Engineer: The target is a flavin reductase like domain-containing protein: MREFVRAISCAATPVTIVTTQVGDTPWGQTVSAVSRVSDEPAMLGVCINRRSPLNAAITTAGSFNVSLLGPEHGSAADSFAGRQHLGRPAFTFLDHEWRAGTNGLPIFGAGVAAFECDVHTVVDAGSHQLYLGAVRHVAHTDAEPLLHLRGNYRTLAAHAADTRSKGRPA

The starting design is a 63-residue minibinder: MSEEERKIMNERRKRFLEIVEKNPKQKEYYMFLQALDLDQFLMVFERMKMNGYLPQELINVID

Folding the sequences together gives this model.
């Protein structure tokens, strides 16, 4: 099993925060297992670890949002992955970062793209639950995405790669 | 957490859920919270407490 994880980690993935809300309480988790599923009807898929309380929250709400993060959002990505930084507690919605989508669920305001989804299908997939989401509303910008590769956040280089970035060791 | 501590916390969780169930405005919270195992429940409880989502009555049941 370690060999599978090592191999699949070679695939670069987007960094997203999947959110929902139960009553007045928002819930969110950083997710990189997000995929385009269908163009007509518009559908995406997200995989969420069965241990996450987000599963029960999404099932209760019947809907969820996916916010694609940009290069400046690593601290938010860490927070919703359960990592704590000075001044940014784990799993914490900072008021200035979030807005309500059309469906009332949180959207990361400065994100690259956002997808507002109704739960279409939930599939038990071993360690994860796979949610197929029917996409009802979208927003997007021209910003570059934040990527996850081999356990690290990565950004896209311009056509002439910038290898002199001091903020990015090795 | 010891087995004895887990038993105590499960009893507190049960009381917490009974209070939430009795409030019709909290039905969505009840459906969500009752689906959690103890470790998930305690994590959710701490997050709700930290973010100010819980009335003191409910905090007191667990703390």
């Amino acid at each position: 099993m370690r060999e599978f994880v090592r191999a699949i980690s070679c695939a670069a993935t987007p960094v997203t925060i999947v959110t929902t809300q139960v009553g007045d309480t928002p819930w969110g988790q950083t997710v990189s297992a997000v995929s385009r599923v269908s163009d007509e009807p518009a559908m995406l898929g997200v995989c969420i670890n069965r241990r996450s309380p987000l599963n029960a929250a999404i099932t209760t709400a019947g809907s969820f949002n996916v916010s694609l993060l940009g290069p400046e959002h690593g601290s938010a990505a860490d927070s919703f992955a359960g990592r704590q930084h000075l001044g940014r507690p784990a799993f914490t919605f900072l008021d200035h970062e979030w807005r309500a989508g059309t469906n009332g669920l949180p959207i990361f305001g400065a994100g690259v793209a956002a997808f507002e989804c109704d739960v279409h299908t939930v599939v038990d997939a071993g360690s994860h639950q796979l949610y197929l989401g029917a996409v009802r509303h979208v927003a997007h910008t021209d910003a570059e995405p934040l990527l996850h590769l081999r356990g690290n956040y990565r950004t896209l280089a311009a056509h002439a790669a910038d290898t002199r970035s001091k903020g990015r060791p090795a | 957490m010891s087995e004895e501590e887990r038993k105590i916390m499960n009893e507190r969780r049960k009381r917490f859920l009974e209070i939430v169930e009795k409030n019709p405005k909290q039905k969505e919270y009840y459906m969500f919270l009752q689906a959690l195992d103890l470790d998930q429940f305690l994590m959710v409880f701490e997050r709700m407490k930290m973010n100010g989502y819980l009335p003191q009555e409910l905090i007191n049941v667990i703390d």

How does it sit on the target?

Analyst: All structures and binding outcomes here are computed, and none has been checked by experiment. The binder mainly uses its second and third helices. On helix 2, E28 and Y29 meet the target's V22 to T25 stretch, while F32 lies between the target's strands and a helix. On helix 3, Q40 hydrogen-bonds to the target's backbone, and V44, R47 and M48 gather around target W27. This design is our reference until a variant improves on it.

Engineer: What does F32A do?

Analyst: Predicted binding is weaker. The binder's phenylalanine rests against target V22, W27, A56, A57 and T60, a largely nonpolar patch. Alanine keeps only a methyl group, probably leaving that patch uncovered, and the variant cannot be placed reliably on the target.

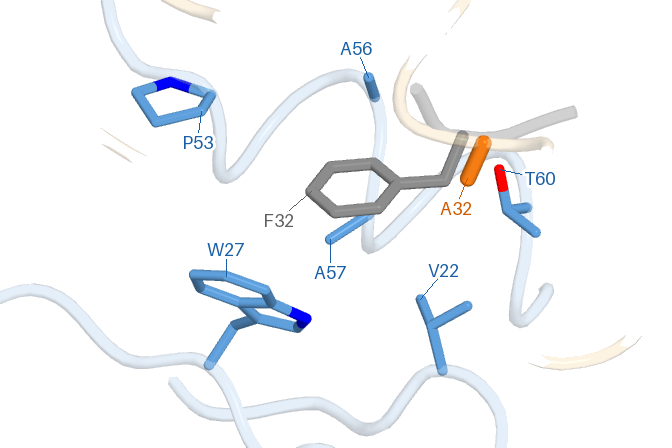
F32A laid onto the reference pose, with the old side chain gray, the new one orange and target residues, including V22, W27 and T60, blue. Dashes in these pictures mark polar contacts in a single prediction; a bond that most other predictions lack is treated as absent in the text.

Engineer: And A35S, further along helix 2?

Analyst: It also weakens predicted binding. Binder A35 only grazes target A56, and with serine there is no dependable pose. So small a contact explains little, though serine's lower preference for helices may contribute.

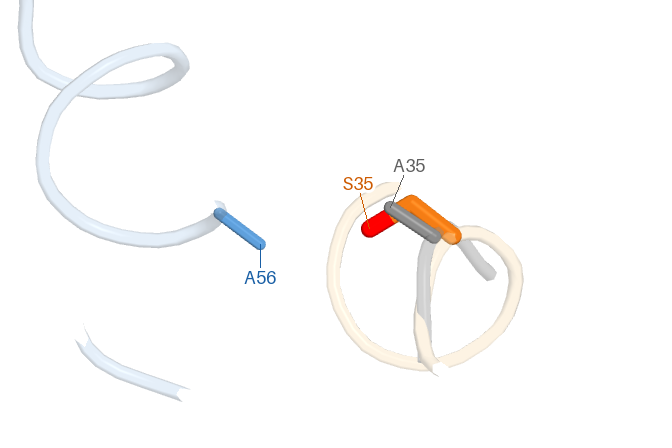
A35S beside target A56.

Engineer: How does M48Q fare on helix 3?

Analyst: Binding is predicted to be weaker. The binder's methionine lies against target W27. Glutamine has a similar reach but ends in a polar amide, which may be a poorer partner for the indole ring. Its own contacts are uncertain.

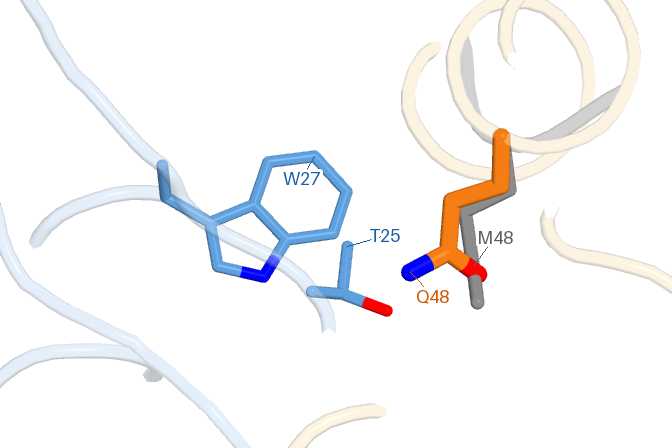
M48Q laid onto the reference pose near target T25 and W27.

Engineer: What about its neighbour, with R47L?

Analyst: That gives weaker predicted binding. The binder's arginine leans on target W27 and F91. Its long chain and flat, charged tip suit aromatic rings, and the shorter, branched leucine probably cannot cover the same span. No clear placement emerges for the variant.

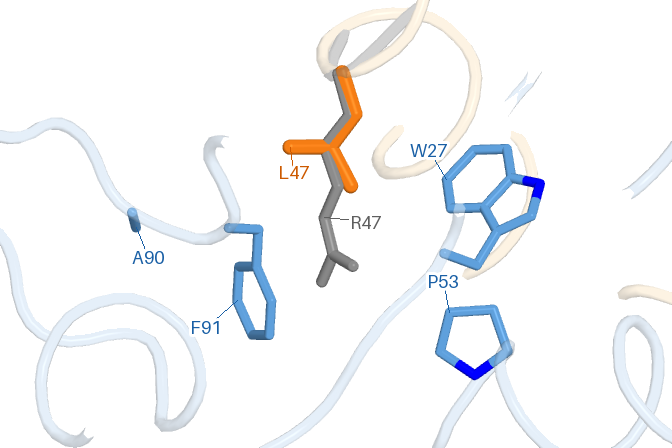
R47L laid onto the reference pose near target W27, P53 and F91.

Engineer: What comes of L36V, in the loop between those helices?

Analyst: Predicted binding weakens, and the pose becomes uncertain. Binder L36 touches the ring of target P53. Valine is also nonpolar but is a carbon shorter, so reach may matter here as well as hydrophobicity.

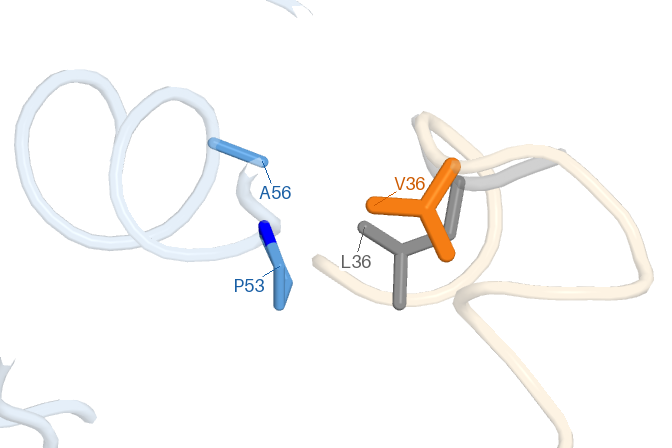
L36V laid onto the reference pose beside target P53 and A56.

Engineer: How about F32L?

Analyst: Weaker binding is predicted. Leucine preserves the nonpolar character facing target V22 and W27, yet the variant has no convincing pose. The patch seems to favor phenylalanine's broad, flat ring over a smaller aliphatic group.

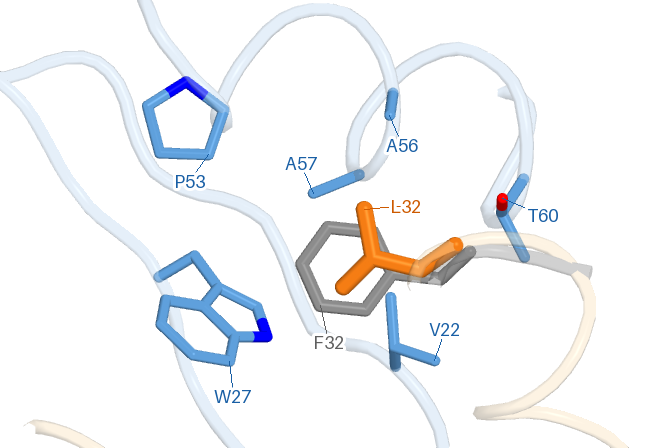
F32L laid onto the reference pose among target V22, W27, A57 and T60.

Engineer: What happens with Q40L?

Analyst: The variant is weaker in predicted binding. Binder Q40 hydrogen-bonds to the backbone of target R51, which a leucine side chain cannot do. Losing that bond is a plausible cause, although the new arrangement is too uncertain to read.

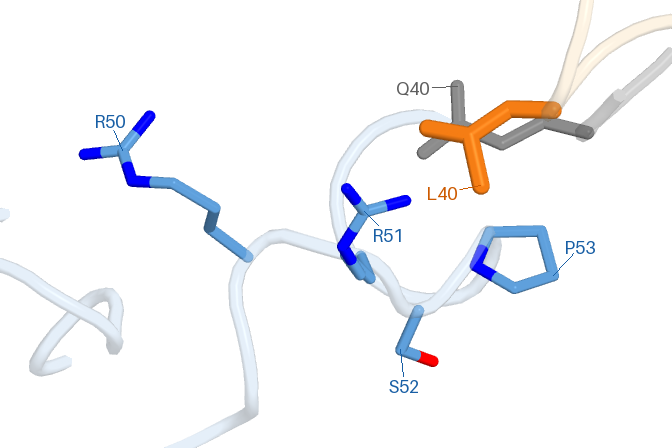
Q40L beside target R50, R51, S52 and P53.

Engineer: And Q40F at the same position?

Analyst: Predicted binding is again weaker than the reference's, without a reliable pose. Phenylalanine offers more surface than leucine but still no polar partner for the backbone of target R51. Together, the two variants suggest that this loop favors hydrogen bonding over nonpolar bulk.

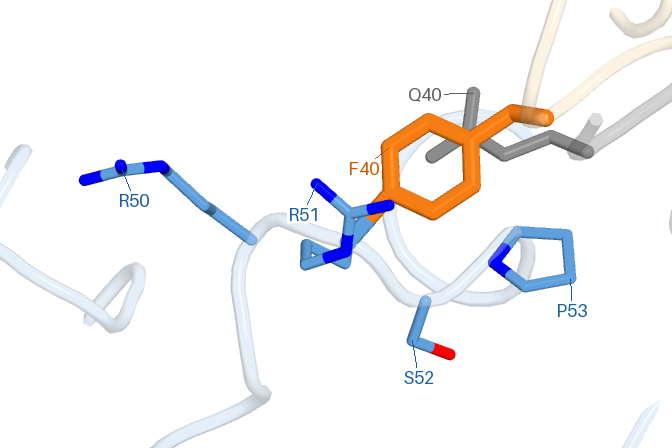
Q40F with target residues R50 through P53.

Engineer: What does F32R give?

Analyst: It weakens predicted binding. Arginine is large, but it would bring a charge into the patch around target V22 and A57, where the phenylalanine sat. Shedding water from that charge is likely costly, though where it ends up is unresolved.

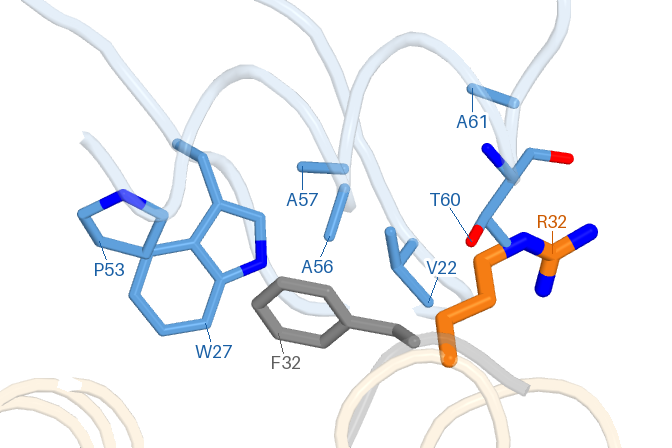
F32R laid onto the reference pose near target V22, W27, A57 and A61.

Engineer: And F32S?

Analyst: With serine, predicted binding is weaker and the placement doubtful. A small polar side chain presumably cannot bridge from target W27 across to A56 and T60 as the ring does.

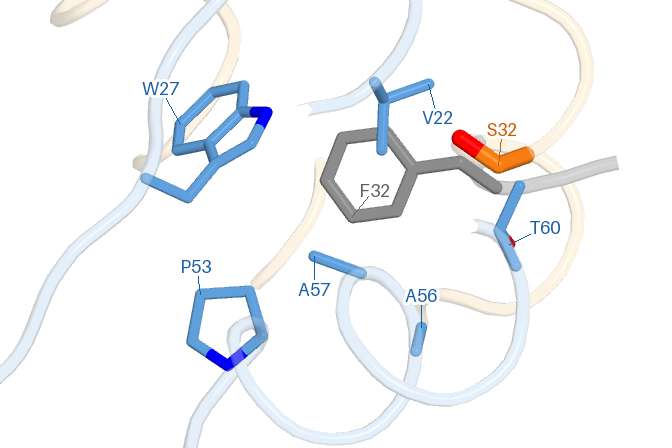
F32S laid onto the reference pose near target W27, A56 and T60.

Engineer: How does F32D compare?

Analyst: It too is predicted to bind more weakly. Aspartate would remove the ring from target V22 and W27 and put a short, strongly hydrated carboxylate in its place. Either could account for the lack of a settled pose. The starting design remains the reference.

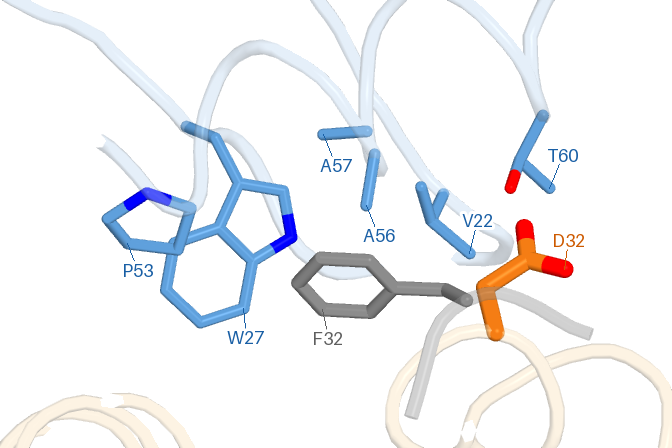
F32D laid onto the reference pose near target V22, W27 and A57.

Engineer: What about M31K on helix 2?

Analyst: Predicted binding is stronger. The binder's methionine only brushes target T60, whereas lysine lies against it. Lysine's hydrocarbon stem can make contact while its charged end stays in water, which may suit this edge of the interface. Nearby, binder E28 trades its hydrogen bond to the backbone of target G23 for simple contact and sits close to the like charge of target D24. M31K is carried forward in the new reference.

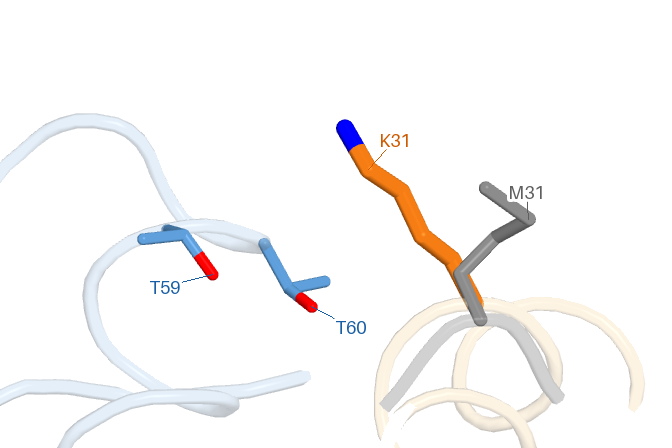
M31K beside target T59 and T60.

Engineer: On that reference, what does V44L do?

Analyst: It makes predicted binding much weaker. Binder V44, on helix 3, fits against target W27 and P53. Leucine is longer and branches differently, so it may crowd a space that valine already fills. With no trustworthy pose for the variant, that remains an inference.

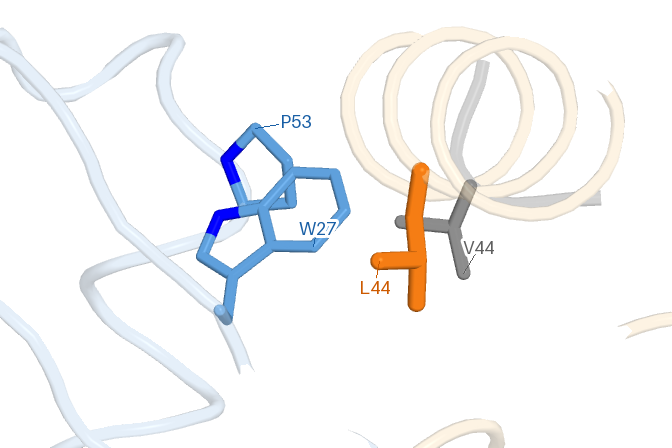
V44L with target W27 and P53.

Engineer: How does E28R turn out?

Analyst: Predicted binding is far weaker. Binder E28 touches target G23 and lies near the negative D24, so a positive side chain might seem suitable. Yet the arginine variant has no reliable placement, and the contacts do not explain the result.

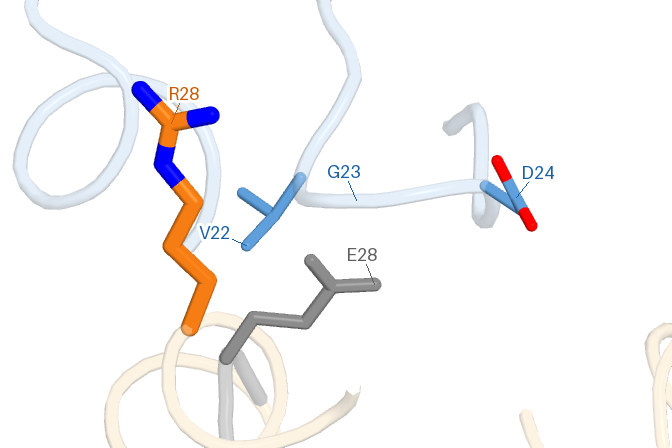
E28R near target V22, G23 and D24.

Engineer: What is the effect of M48F?

Analyst: The prediction is weaker binding. Phenylalanine keeps the methionine's contact with target W27 and adds T25, but binder Y53 loses its contact with target P26. The rigid ring may disturb its neighbour, so a contact gained at one position need not help the whole interface. The reference keeps M48.

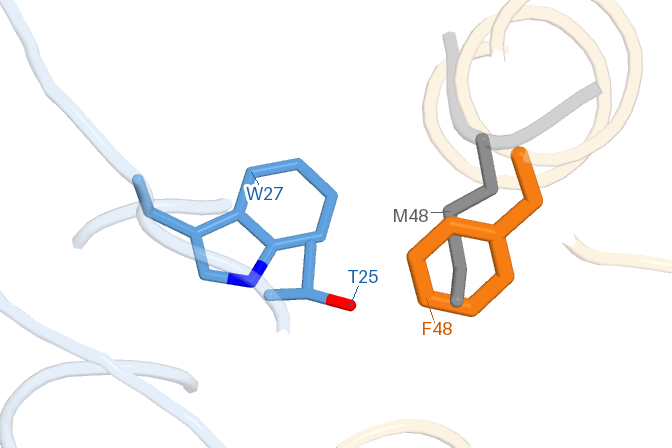
M48F beside target T25 and W27.

Engineer: And F32I?

Analyst: Predicted binding weakens sharply, and no clear pose remains. Isoleucine is hydrophobic, but it branches close to the backbone and probably cannot spread over target V22, W27 and the adjoining helix. That fits the other replacements here, all of which lack an aromatic ring.

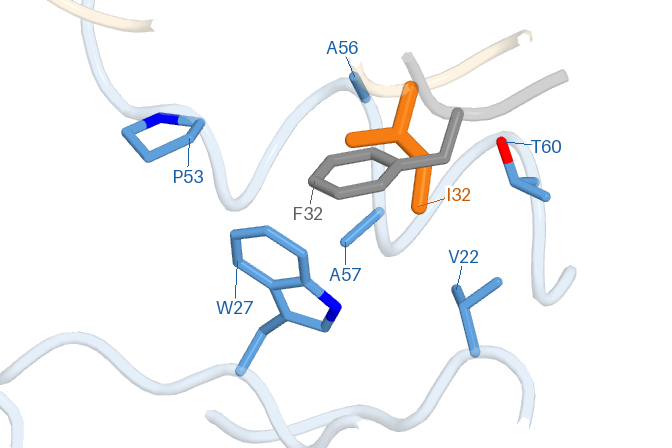
F32I among target V22, W27, A56, A57 and T60.

Engineer: What happens with E28K?

Analyst: Binding is predicted to be much stronger. Lysine keeps the contact with target G23 and forms a salt bridge with D24, replacing a repulsion with an attraction, although binder Y29 loses a hydrogen bond to target T25. The bridge probably drives the gain, but charge alone is not enough, given the arginine result. Lysine's compact tip may fit this loop where arginine's broader one does not. E28K joins M31K in the reference.

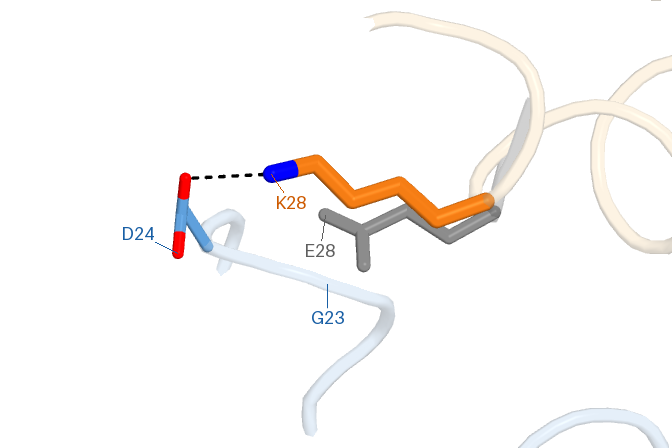
E28K beside target G23 and D24.

Engineer: What about Y53W, in the loop after helix 3?

Analyst: It strengthens predicted binding. In the reference, binder Y53 touches target D24, T25 and P26 and hydrogen-bonds to the D24 backbone. Tryptophan gives up D24 but extends along T25, P26 and W27, and its larger ring may cover that strand better. Elsewhere, binder Y29 gains contact with target G23, binder L36 reaches target A56, and the backbone of binder F32 hydrogen-bonds to target T60, while binder K28 loses contact with G23. These shifts may contribute too. The change is kept.

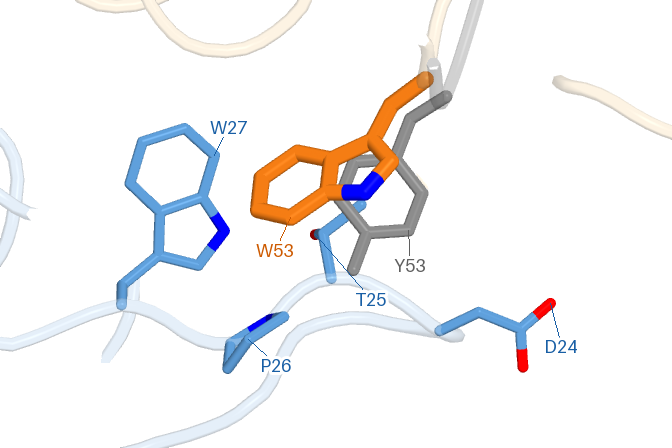
Y53W along target D24, T25, P26 and W27.

Engineer: Which design comes out best overall?

Analyst: E28K/M31K/Y53W, which has a confidently modelled interface and much stronger predicted binding than the start. Its sequence is: MSEEERKIMNERRKRFLEIVEKNPKQKKYYKFLQALDLDQFLMVFERMKMNGWLPQELINVID

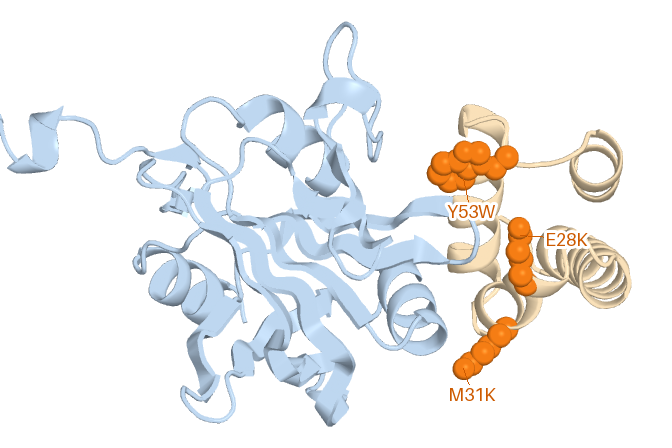
The whole final complex, with the target pale blue, the binder pale orange and the side chains that differ from the start as orange spheres.

Engineer: So what does this target want from a binder?

Analyst: The predictions favor a closely fitted, mostly nonpolar centre around target W27 and P53. On the binder, that means phenylalanine at 32 spanning the patch between strands and helix, leucine's reach at 36, a compact valine at 44, arginine at 47 against the aromatic rings, and a flexible methionine at 48.

Around that centre, they favor lysine at 28 paired with target D24, lysine at 31 against target T60, and tryptophan at 53 along target T25 to W27. Glutamine at 40 supplies hydrogen bonds to the backbone of target R50 and R51 in the best design. Binder Y29 also holds the loop around target D24, though no variant tests it.

They disfavor smaller, aliphatic or charged replacements at binder position 32, nonpolar ones at 40, serine at 35, valine at 36, leucine at 44 or 47, and glutamine or phenylalanine at 48. At 28, avoid both an acid facing target D24 and the assumption that arginine can stand in for lysine.